Replacements in an antibody Fv modelled against a glycogen-binding domain protein

A tryptophan on a strand of the target marked the site, among aliphatic side chains and polar loops. The target was an AMP-activated protein kinase glycogen-binding domain-containing protein from a Lentisphaerota bacterium, possibly a single domain of it. All structures came from modelling, and all effects on binding were computed from them, not measured.

Target: MTILDAKQQKPKRKRITFGIQTDHGSEVFVTGTFNDWDSRRKALRDKKGTGEYAATLLLPAGRHEYKFVVNGNWVIDPANSAWTANEHGSLNSVLAVEQ

Starting Fv: VH: EVQLQQSGPELVKPGASVKMSCKASGYTFIIFYIHWVKQKPGQGLEWIGYILPVPDLTKYNEKFKGKATLTSDKSSSTAYMELSSLTSEDSAVYYCARNITLDYWGQGTLVTVSA VL: DIVMTQSPATLSVTPGDRVSLSCRASQSVSNYVHWYRQKSHESPRLLIKYATESMSGIPSRFSGSGSGSDFTLSINSVEPEDVGVYYCQNSYKMRYTFGSGTKLEIK

Modelled complex:
């Protein structure tokens, strides 16, 4: 393994903001391939009290699949037209992070 | 609170069509599935299909393809089901229900097909 | 389609009895099985989701168990208000089928 190969093992990460509009007072998380589908790892906040939930994650370049968990309910991102079927027959939202 | 309010009973003739509604309130309509379920008098439950309002995606039980048509109106938070070419076999109560796990149900719409 | 077979068809019990309602899938459905109770002249009510997860507001006497193809709804002390028809339902691959139901009656 050369020095060049070792350096390329640390992909760049980009700040990605996830957002969803839903009912005020909701408990909202984002889950996906980036957190091993842990439904409670990353909470979204409605800082303005308007039902606009958001959080920012640092993600490496590449393809990610995700969902929101809204009051315990797993839903796709309605603002993202990219989706794919998963092995369970439901849908995952798809995000491509550029370098 | 989450509510699904369905349209009132329908008395219709064979061969006609009927369109019923399921109005949602108390939650964000566009991100949850709406399912439709048939129950003939004194009988069990039969799944018809679902609609996901965004991205306007439907799936049907093969038995009901050509019989049922599922639509939604995001602006009014209302799901619709239309039944076509009605026969006496379509006489039933039709429920709408929300989510992947059918956690909230409407009160049902009675359809009676009679000459 | 996945067939959900419920047994018994009718169960007549005395208040306080422990009961178990059986639901068998014609193939493995993992834990994608849900249980509903329908009281006379009412809509079905979701009791248990994903085989074992009780819904909020459901009395603790109700519990679900099983995975794969064999599932059980248990009521550890039946009360008169539990009268109704109980349905299991699979959601495997987002293709929904219901069992034929078990009617629970009080003697």
């Amino acid at each position: 393994m050369t020095i060049l190969d070792a350096k390329q093992q640390k992909p760049k990460r980009k700040r990605i903001t996830f957002g969803i509009q839903t009912d005020h007072g909701s408990e909202v998380f984002v889950t996906g391939t980036f957190n091993d589908w842990d439904s409670r790892r990353k909470a979204l906040r409605d800082k303005k009290g308007t039902g606009e939930y958001a959080a920012t994650l640092l993600l490496p370049a590449g393809r990610h699949e995700y969902k929101f968990v809204v009051n315990g309910n797993w839903v796709i991102d309605p603002a993202n037209s990219a989706w794919t079927a998963n092995e369970h027959g439901s849908l995952n939202s798809v995000l491509a992070v550029e370098q | 609170e989450v509510q699904l309010q369905q349209s009132g009973p329908e008395l219709v003739k064979p061969g006609a069509s009927v369109k019923m509604s399921c109005k949602a309130s108390g939650y964000t309509f566009i991100i949850f599935y709406i399912h439709w379920v048939k129950q003939k008098p004194g009988q069990g439950l039969e799944w018809i299909g679902y609609i996901l309002p965004v991205p306007d995606l439907t799936k049907y039980n093969e038995k009901f393809k050509g019989k049922a048509t599922l639509t939604s109106d995001k602006s009014s938070s209302t799901a619709y089901m239309e039944l076509s070419s009605l026969t006496s076999e379509d006489s039933a109560v039709y429920y709408c229900a929300r989510n992947i796990t059918l956690d909230y149900w409407g009160q049902g719409t009675l359809v009676t097909v009679s000459a | 389609d996945i067939v959900m077979t419920q047994s018994p068809a009718t169960l007549s019990v005395t208040p306080g009895d422990r009961v178990s309602l059986s639901c068998r899938a014609s193939q493995s459905v993992s834990n994608y099985v849900h249980w509903y109770r329908q009281k006379s002249h009412e809509s079905p009510r979701l009791l248990i989701k994903y085989a074992t997860e009780s819904m909020s507001g459901i009395p603790s006497r109700f519990s679900g168990s099983g995975s794969g193809s064999d599932f059980t709804l248990s009521i550890n002390s039946v009360e008169p208000e539990d009268v109704g028809v109980y349905y299991c339902q699979n959601s495997y691959k987002m293709r929904y089928t219901f069992g034929s139901g078990t009617k629970l009656e009080i003697k």

Heavy- and light-chain residues carry the prefixes H: and L: and are numbered sequentially along each chain; unprefixed residues are the target's. Each trial modified the best design so far, the incumbent, and was compared with it.

In the starting model, H:Ile31, H:Leu52 and H:Val54 lay against Val75, Ile76 and Pro78. H:Pro55 met the tryptophan, Trp83, while H:Phe32 and H:Asn99 engaged Asn73. H:Thr28 held the loop at Thr22 and Asp23, and the light chain covered Glu87 to Ser90.

Trial 1 combined H:Y27E in CDR-H1 with H:R98Y in CDR-H3. The predicted effect was strongly negative. H:Tyr27 had only grazed Asp23, and H:Arg98 Asn73, yet the variant could not be placed reliably. A carboxylate near Asp23 may have been repelled, or losing the arginine may have disturbed CDR-H3; the trial did not separate the two.

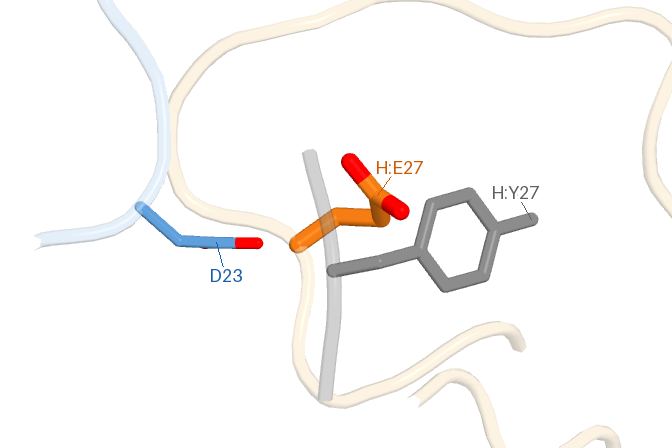
H:Y27E near Asp23, overlaid on the earlier pose, with the old side chain gray, the new one orange and target residues blue. The close-ups each come from a single predicted structure, whose polar contacts are dashed; the text goes by what most predictions agree on, which may be fewer bonds.

Trial 2 paired H:I31L in CDR-H1 with L:V29I in CDR-L1, and the predicted effect was positive. H:Leu31 kept the isoleucine's packing against Val75 and Pro78 and also reached Ile20. Light-chain position 29 made no lasting contact with either side chain. Leucine, which branches farther from the backbone, may have fitted this hydrophobic patch better, although it was not tested alone. Both replacements entered the incumbent.

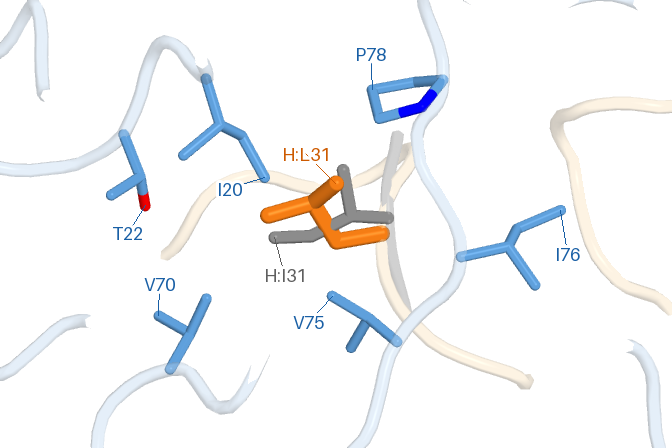
H:I31L among Ile20, Val75 and Pro78.

In trial 3, H:F32D in CDR-H1 had a strongly negative predicted effect. The phenyl ring had rested against Asn73, whereas aspartate left the model without a dependable binding mode. A short, charged side chain probably could not replace the ring's flat surface and would be costly to bury.

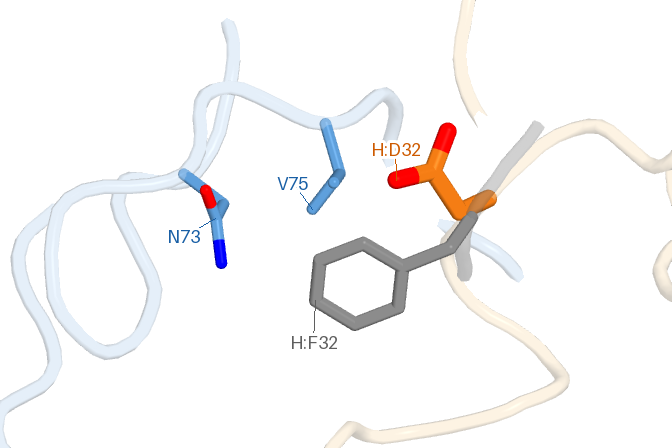
H:F32D beside Asn73 and Val75.

Trial 4 introduced H:I100Q in CDR-H3; its predicted effect was positive. Isoleucine had just brushed Trp74, and glutamine made similarly light contact with Lys67, Trp74 and Ser90. Elsewhere, L:Tyr32 stopped packing against His88 but kept its hydrogen bond. A flexible amide plausibly suited these partly polar surroundings, though such light contacts explained little. The replacement was carried forward.

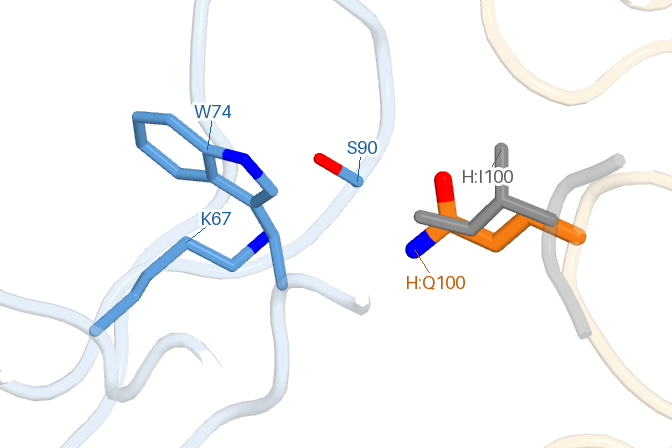
H:I100Q with Lys67, Trp74 and Ser90.

For H:T28I, the CDR-H1 replacement in trial 5, the predicted effect was sharply negative. Threonine had packed against Thr22 and hydrogen-bonded to it and to the Asp23 backbone. With isoleucine the complex became uncertain, perhaps because a bulkier side chain without a hydroxyl could not meet those polar groups.

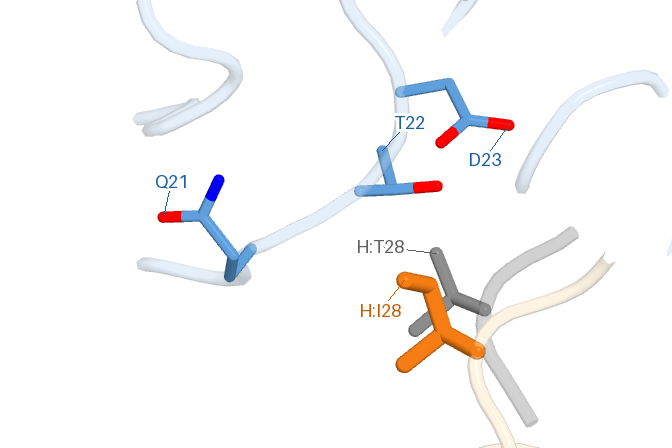
H:T28I beside Gln21, Thr22 and Asp23.

Trial 6 changed CDR-H2 with H:P55T and H:L57P, for a large negative predicted effect. H:Pro55 had lain against Trp83 and H:Leu57 against Leu91; no convincing arrangement emerged for the variant. Removing one proline and adding another could have reshaped the loop as well as reducing its hydrophobic surface.

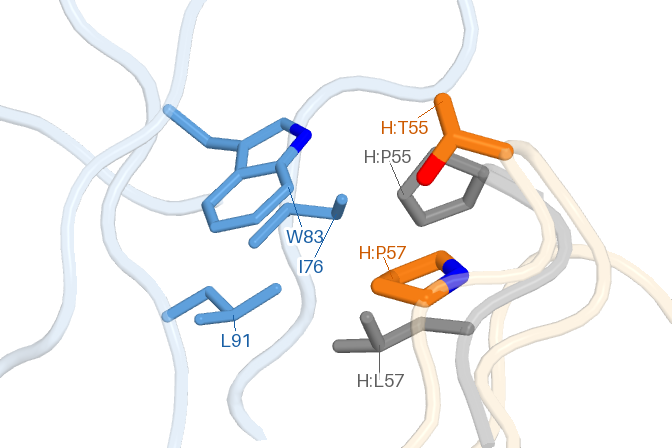
H:P55T and H:L57P near Ile76, Trp83 and Leu91.

Trial 7 joined H:P55H in CDR-H2 to L:Y32F in CDR-L1. Here the predicted effect was strongly negative. Histidine still packed against Trp83, but L:Phe32, lacking a hydroxyl, traded the hydrogen bond to His88 for packing. H:Leu57 moved from Leu91 to Trp83, H:Thr28 stopped packing against Thr22, and H:Ile30 lost its contact with Pro78. Either the missing bond or a wider shift of the heavy chain could have been responsible.

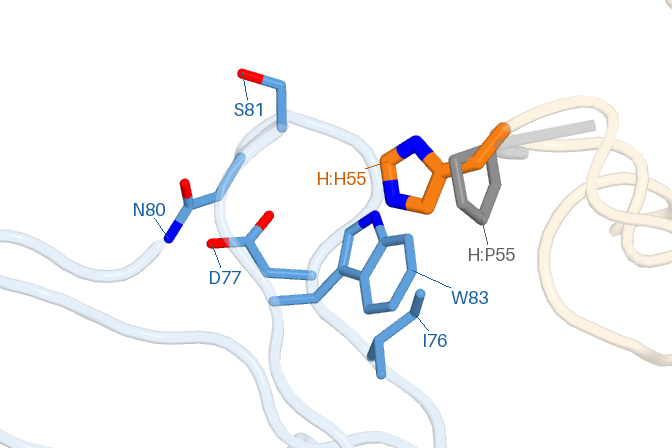
H:P55H near Ile76, Asn80 and Trp83.

Trial 8 made L:T52S in CDR-L2, with a neutral predicted effect. Neither threonine nor serine had a steady partner on the target, so the missing methyl group presumably mattered little. The incumbent was retained.

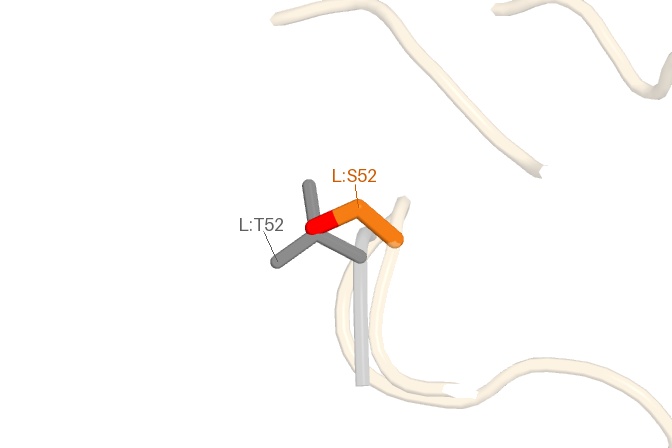
L:T52S, with no target residue close enough to draw.

In trial 9, the reversion H:L31I accompanied L:S30D in CDR-L1, and the predicted effect was negative. Isoleucine kept Val75 and Pro78 but lost Ile20, while H:Pro55 gained contact with Ile76. Light-chain position 30 stayed clear of the target. The result was consistent with a preference for leucine, although the added charge might have contributed.

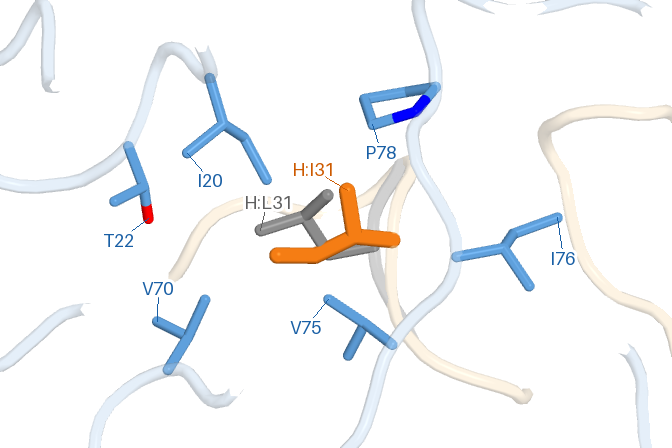
H:L31I among Ile20, Val75 and Pro78.

Trial 10 coupled H:L31I with its neighbour H:F32Y. A negative effect was predicted. This time isoleucine touched Ile20 and Val70 as well as Val75 and Pro78, and tyrosine preserved the ring's contact with Asn73. The contacts therefore did not explain the decline. Reaching Ile20 was evidently not sufficient, and either the fit of the isoleucine or the new hydroxyl may have been unfavorable.

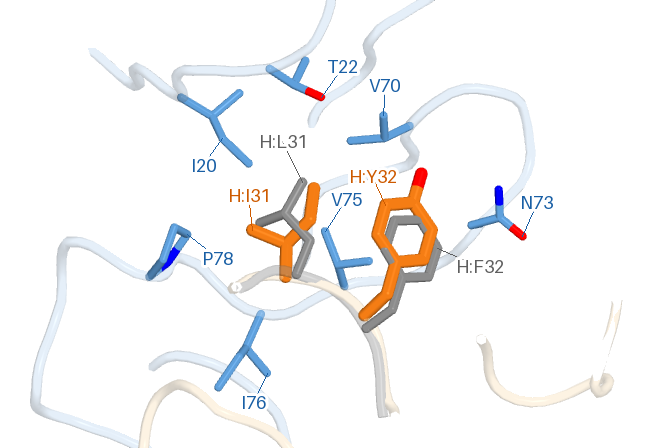
H:L31I and H:F32Y with Ile20, Val70, Asn73, Val75 and Pro78.

Trial 11 combined H:L31N with L:Y32F, and the predicted effect was markedly negative. No reliable complex was obtained. Asparagine would have put an amide where leucine had covered Ile20, Val75 and Pro78, while phenylalanine removed the hydroxyl that bonded to His88. Both were plausible liabilities.

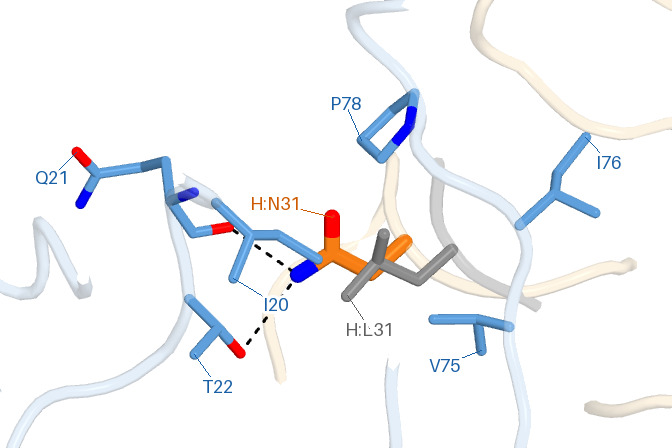
H:L31N near Ile20, Val75 and Pro78.

H:G26R, tested in CDR-H1 in trial 12, left predicted binding essentially unchanged. Arginine, like glycine, only skimmed Asp23, and no salt bridge appeared despite the opposite charges. It was not adopted in this trial.

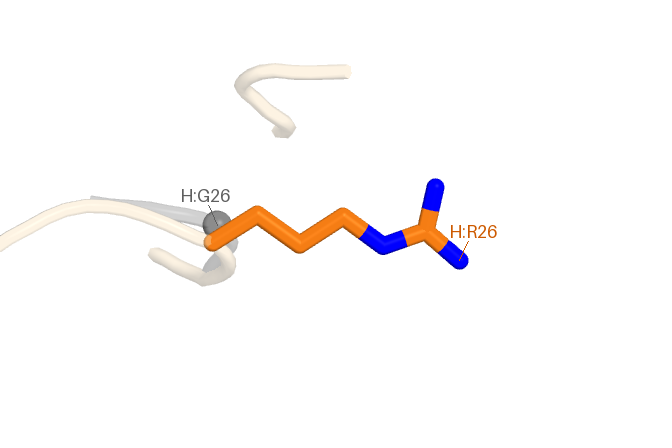
H:G26R, with no target residue near enough to be shown.

Trial 13 brought together H:F32Q and H:Q100Y, giving a strongly negative predicted effect. The variant had no well-defined placement. It had lost the ring against Asn73 and gained a bulky one where glutamine had lightly touched Lys67, Trp74 and Ser90. The result resembled that for H:F32D, suggesting a need for an aromatic residue there, though crowding by H:Tyr100 was also possible.

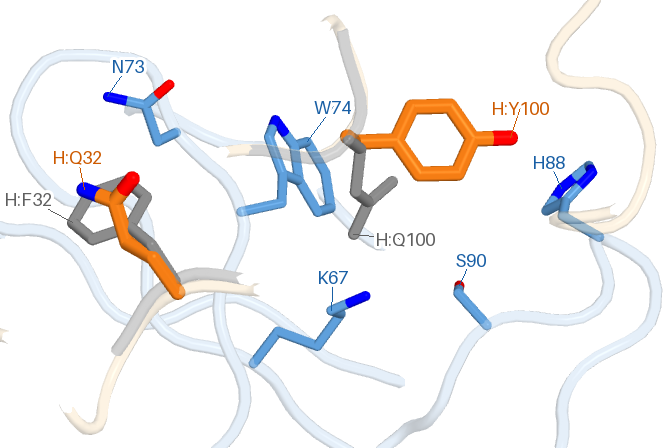
H:F32Q and H:Q100Y overlaid on the earlier pose, near Lys67, Asn73, Trp74 and Ser90.

Trial 14 tested H:L31V with H:V54I in CDR-H2. The predicted effect was negative and large. Both original residues had packed against Pro78, with the leucine also covering Ile20 and Val75, but the variant's position was unresolved. Valine may have been too short for the patch, or isoleucine too large beside Pro78; hydrophobic character alone did not suffice.

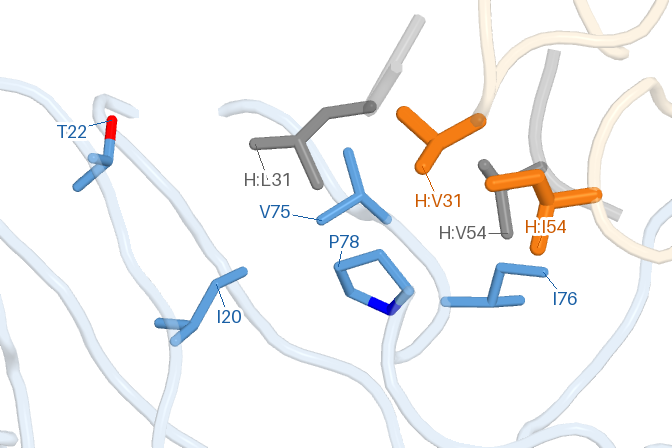
H:L31V and H:V54I around Ile20, Val75 and Pro78.

In trial 15, the predicted effect of H:N99M in CDR-H3 was strongly negative. Asparagine had hydrogen-bonded to Asn73, and methionine yielded no trustworthy model of the complex. Its longer, nonpolar side chain could not reproduce that amide pairing, which probably helped to position the loop.

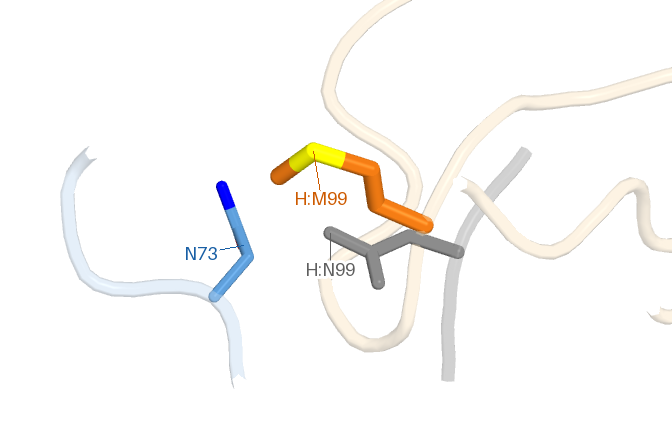
H:N99M beside Asn73.

Trial 16 made H:Y33I in CDR-H1, for which a large negative effect was predicted. Tyrosine had made only marginal contact with Leu91, yet with isoleucine the Fv could not be positioned with confidence. That contact hardly accounted for the result; the ring may have supported the neighbouring binder loops.

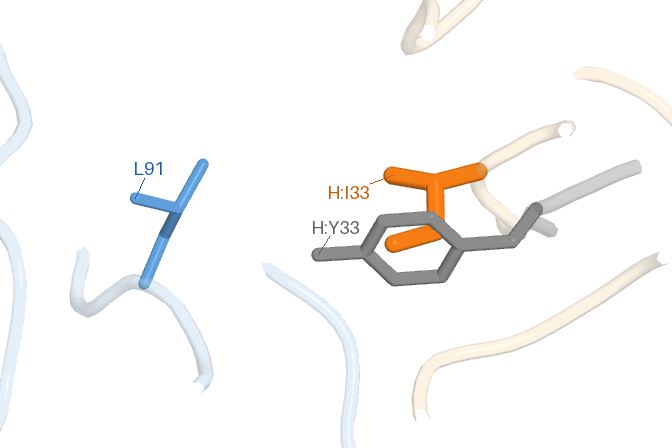
H:Y33I near Leu91.

Trial 17 combined H:G26R with H:Y27W in CDR-H1, and the predicted effect was strongly positive. Where tyrosine had grazed Asp23, tryptophan packed against Gln21, Thr22 and Asp23; arginine had no steady partner. H:Leu57 gained packing against Trp83 and H:Asn99 against Asn73, while H:Thr28 lost its bond and packing with Thr22, and H:Leu52 left Ile76. Because H:G26R alone had been neutral, the broad indole ring was the likely source of the gain, although it was not tested without the arginine. Both replacements were kept.

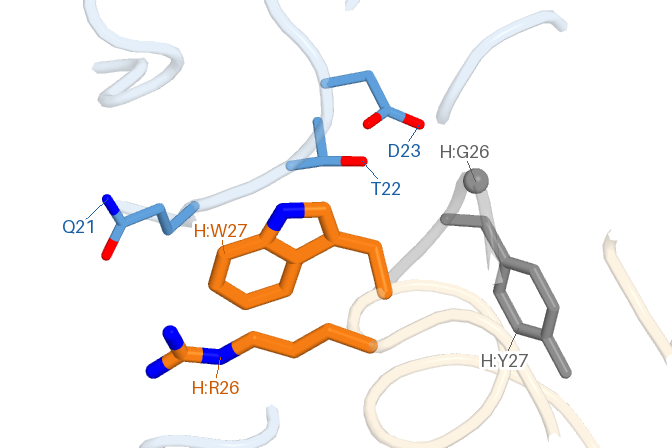
H:Y27W and H:G26R with Gln21, Thr22 and Asp23, the earlier binder overlaid on the new pose.

This last incumbent was the best design overall, carrying H:G26R, H:Y27W, H:I31L, H:I100Q and L:V29I. Its interface was modelled with confidence, and its predicted binding was far better than that of the starting Fv.

Final Fv: VH: EVQLQQSGPELVKPGASVKMSCKASRWTFILFYIHWVKQKPGQGLEWIGYILPVPDLTKYNEKFKGKATLTSDKSSSTAYMELSSLTSEDSAVYYCARNQTLDYWGQGTLVTVSA VL: DIVMTQSPATLSVTPGDRVSLSCRASQSISNYVHWYRQKSHESPRLLIKYATESMSGIPSRFSGSGSGSDFTLSINSVEPEDVGVYYCQNSYKMRYTFGSGTKLEIK

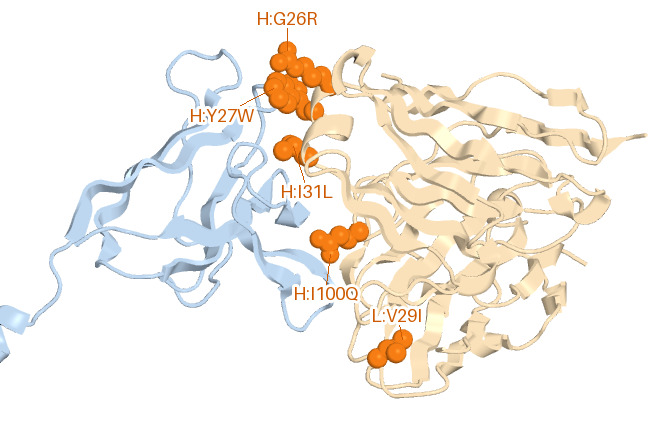
The final complex, with the target pale blue, the binder pale orange and side chains differing from the start as orange spheres.

The predictions favored a large aromatic residue, H:Trp27, across Gln21 to Asp23, and H:Leu31 on the patch of Ile20, Val75 and Pro78, with H:Ile30 and H:Val54 also against Pro78. H:Phe32 covered Asn73 and Val75, and nonpolar H:Pro55 and H:Leu57 covered Trp83. Polar partners were favored elsewhere: the amide of H:Asn99 for Asn73, H:Gln100 for the Trp74 backbone, to which it hydrogen-bonded in the final model, and the hydroxyl of L:Tyr32 for His88. L:Lys93 bonded to the Glu87 backbone and L:Met94 lay over Gly89 and Ser90, though neither was varied.

Single replacements argued against aspartate in place of H:Phe32 and against aliphatic residues in place of H:Thr28, H:Tyr33 or H:Asn99, even though H:Thr28 had left Thr22 in the final model. With less certainty, since they came in pairs, the predictions also disfavored an acid facing Asp23, shorter, polar or beta-branched substitutes for H:Leu31, removal of H:Pro55 and loss of the L:Tyr32 hydroxyl.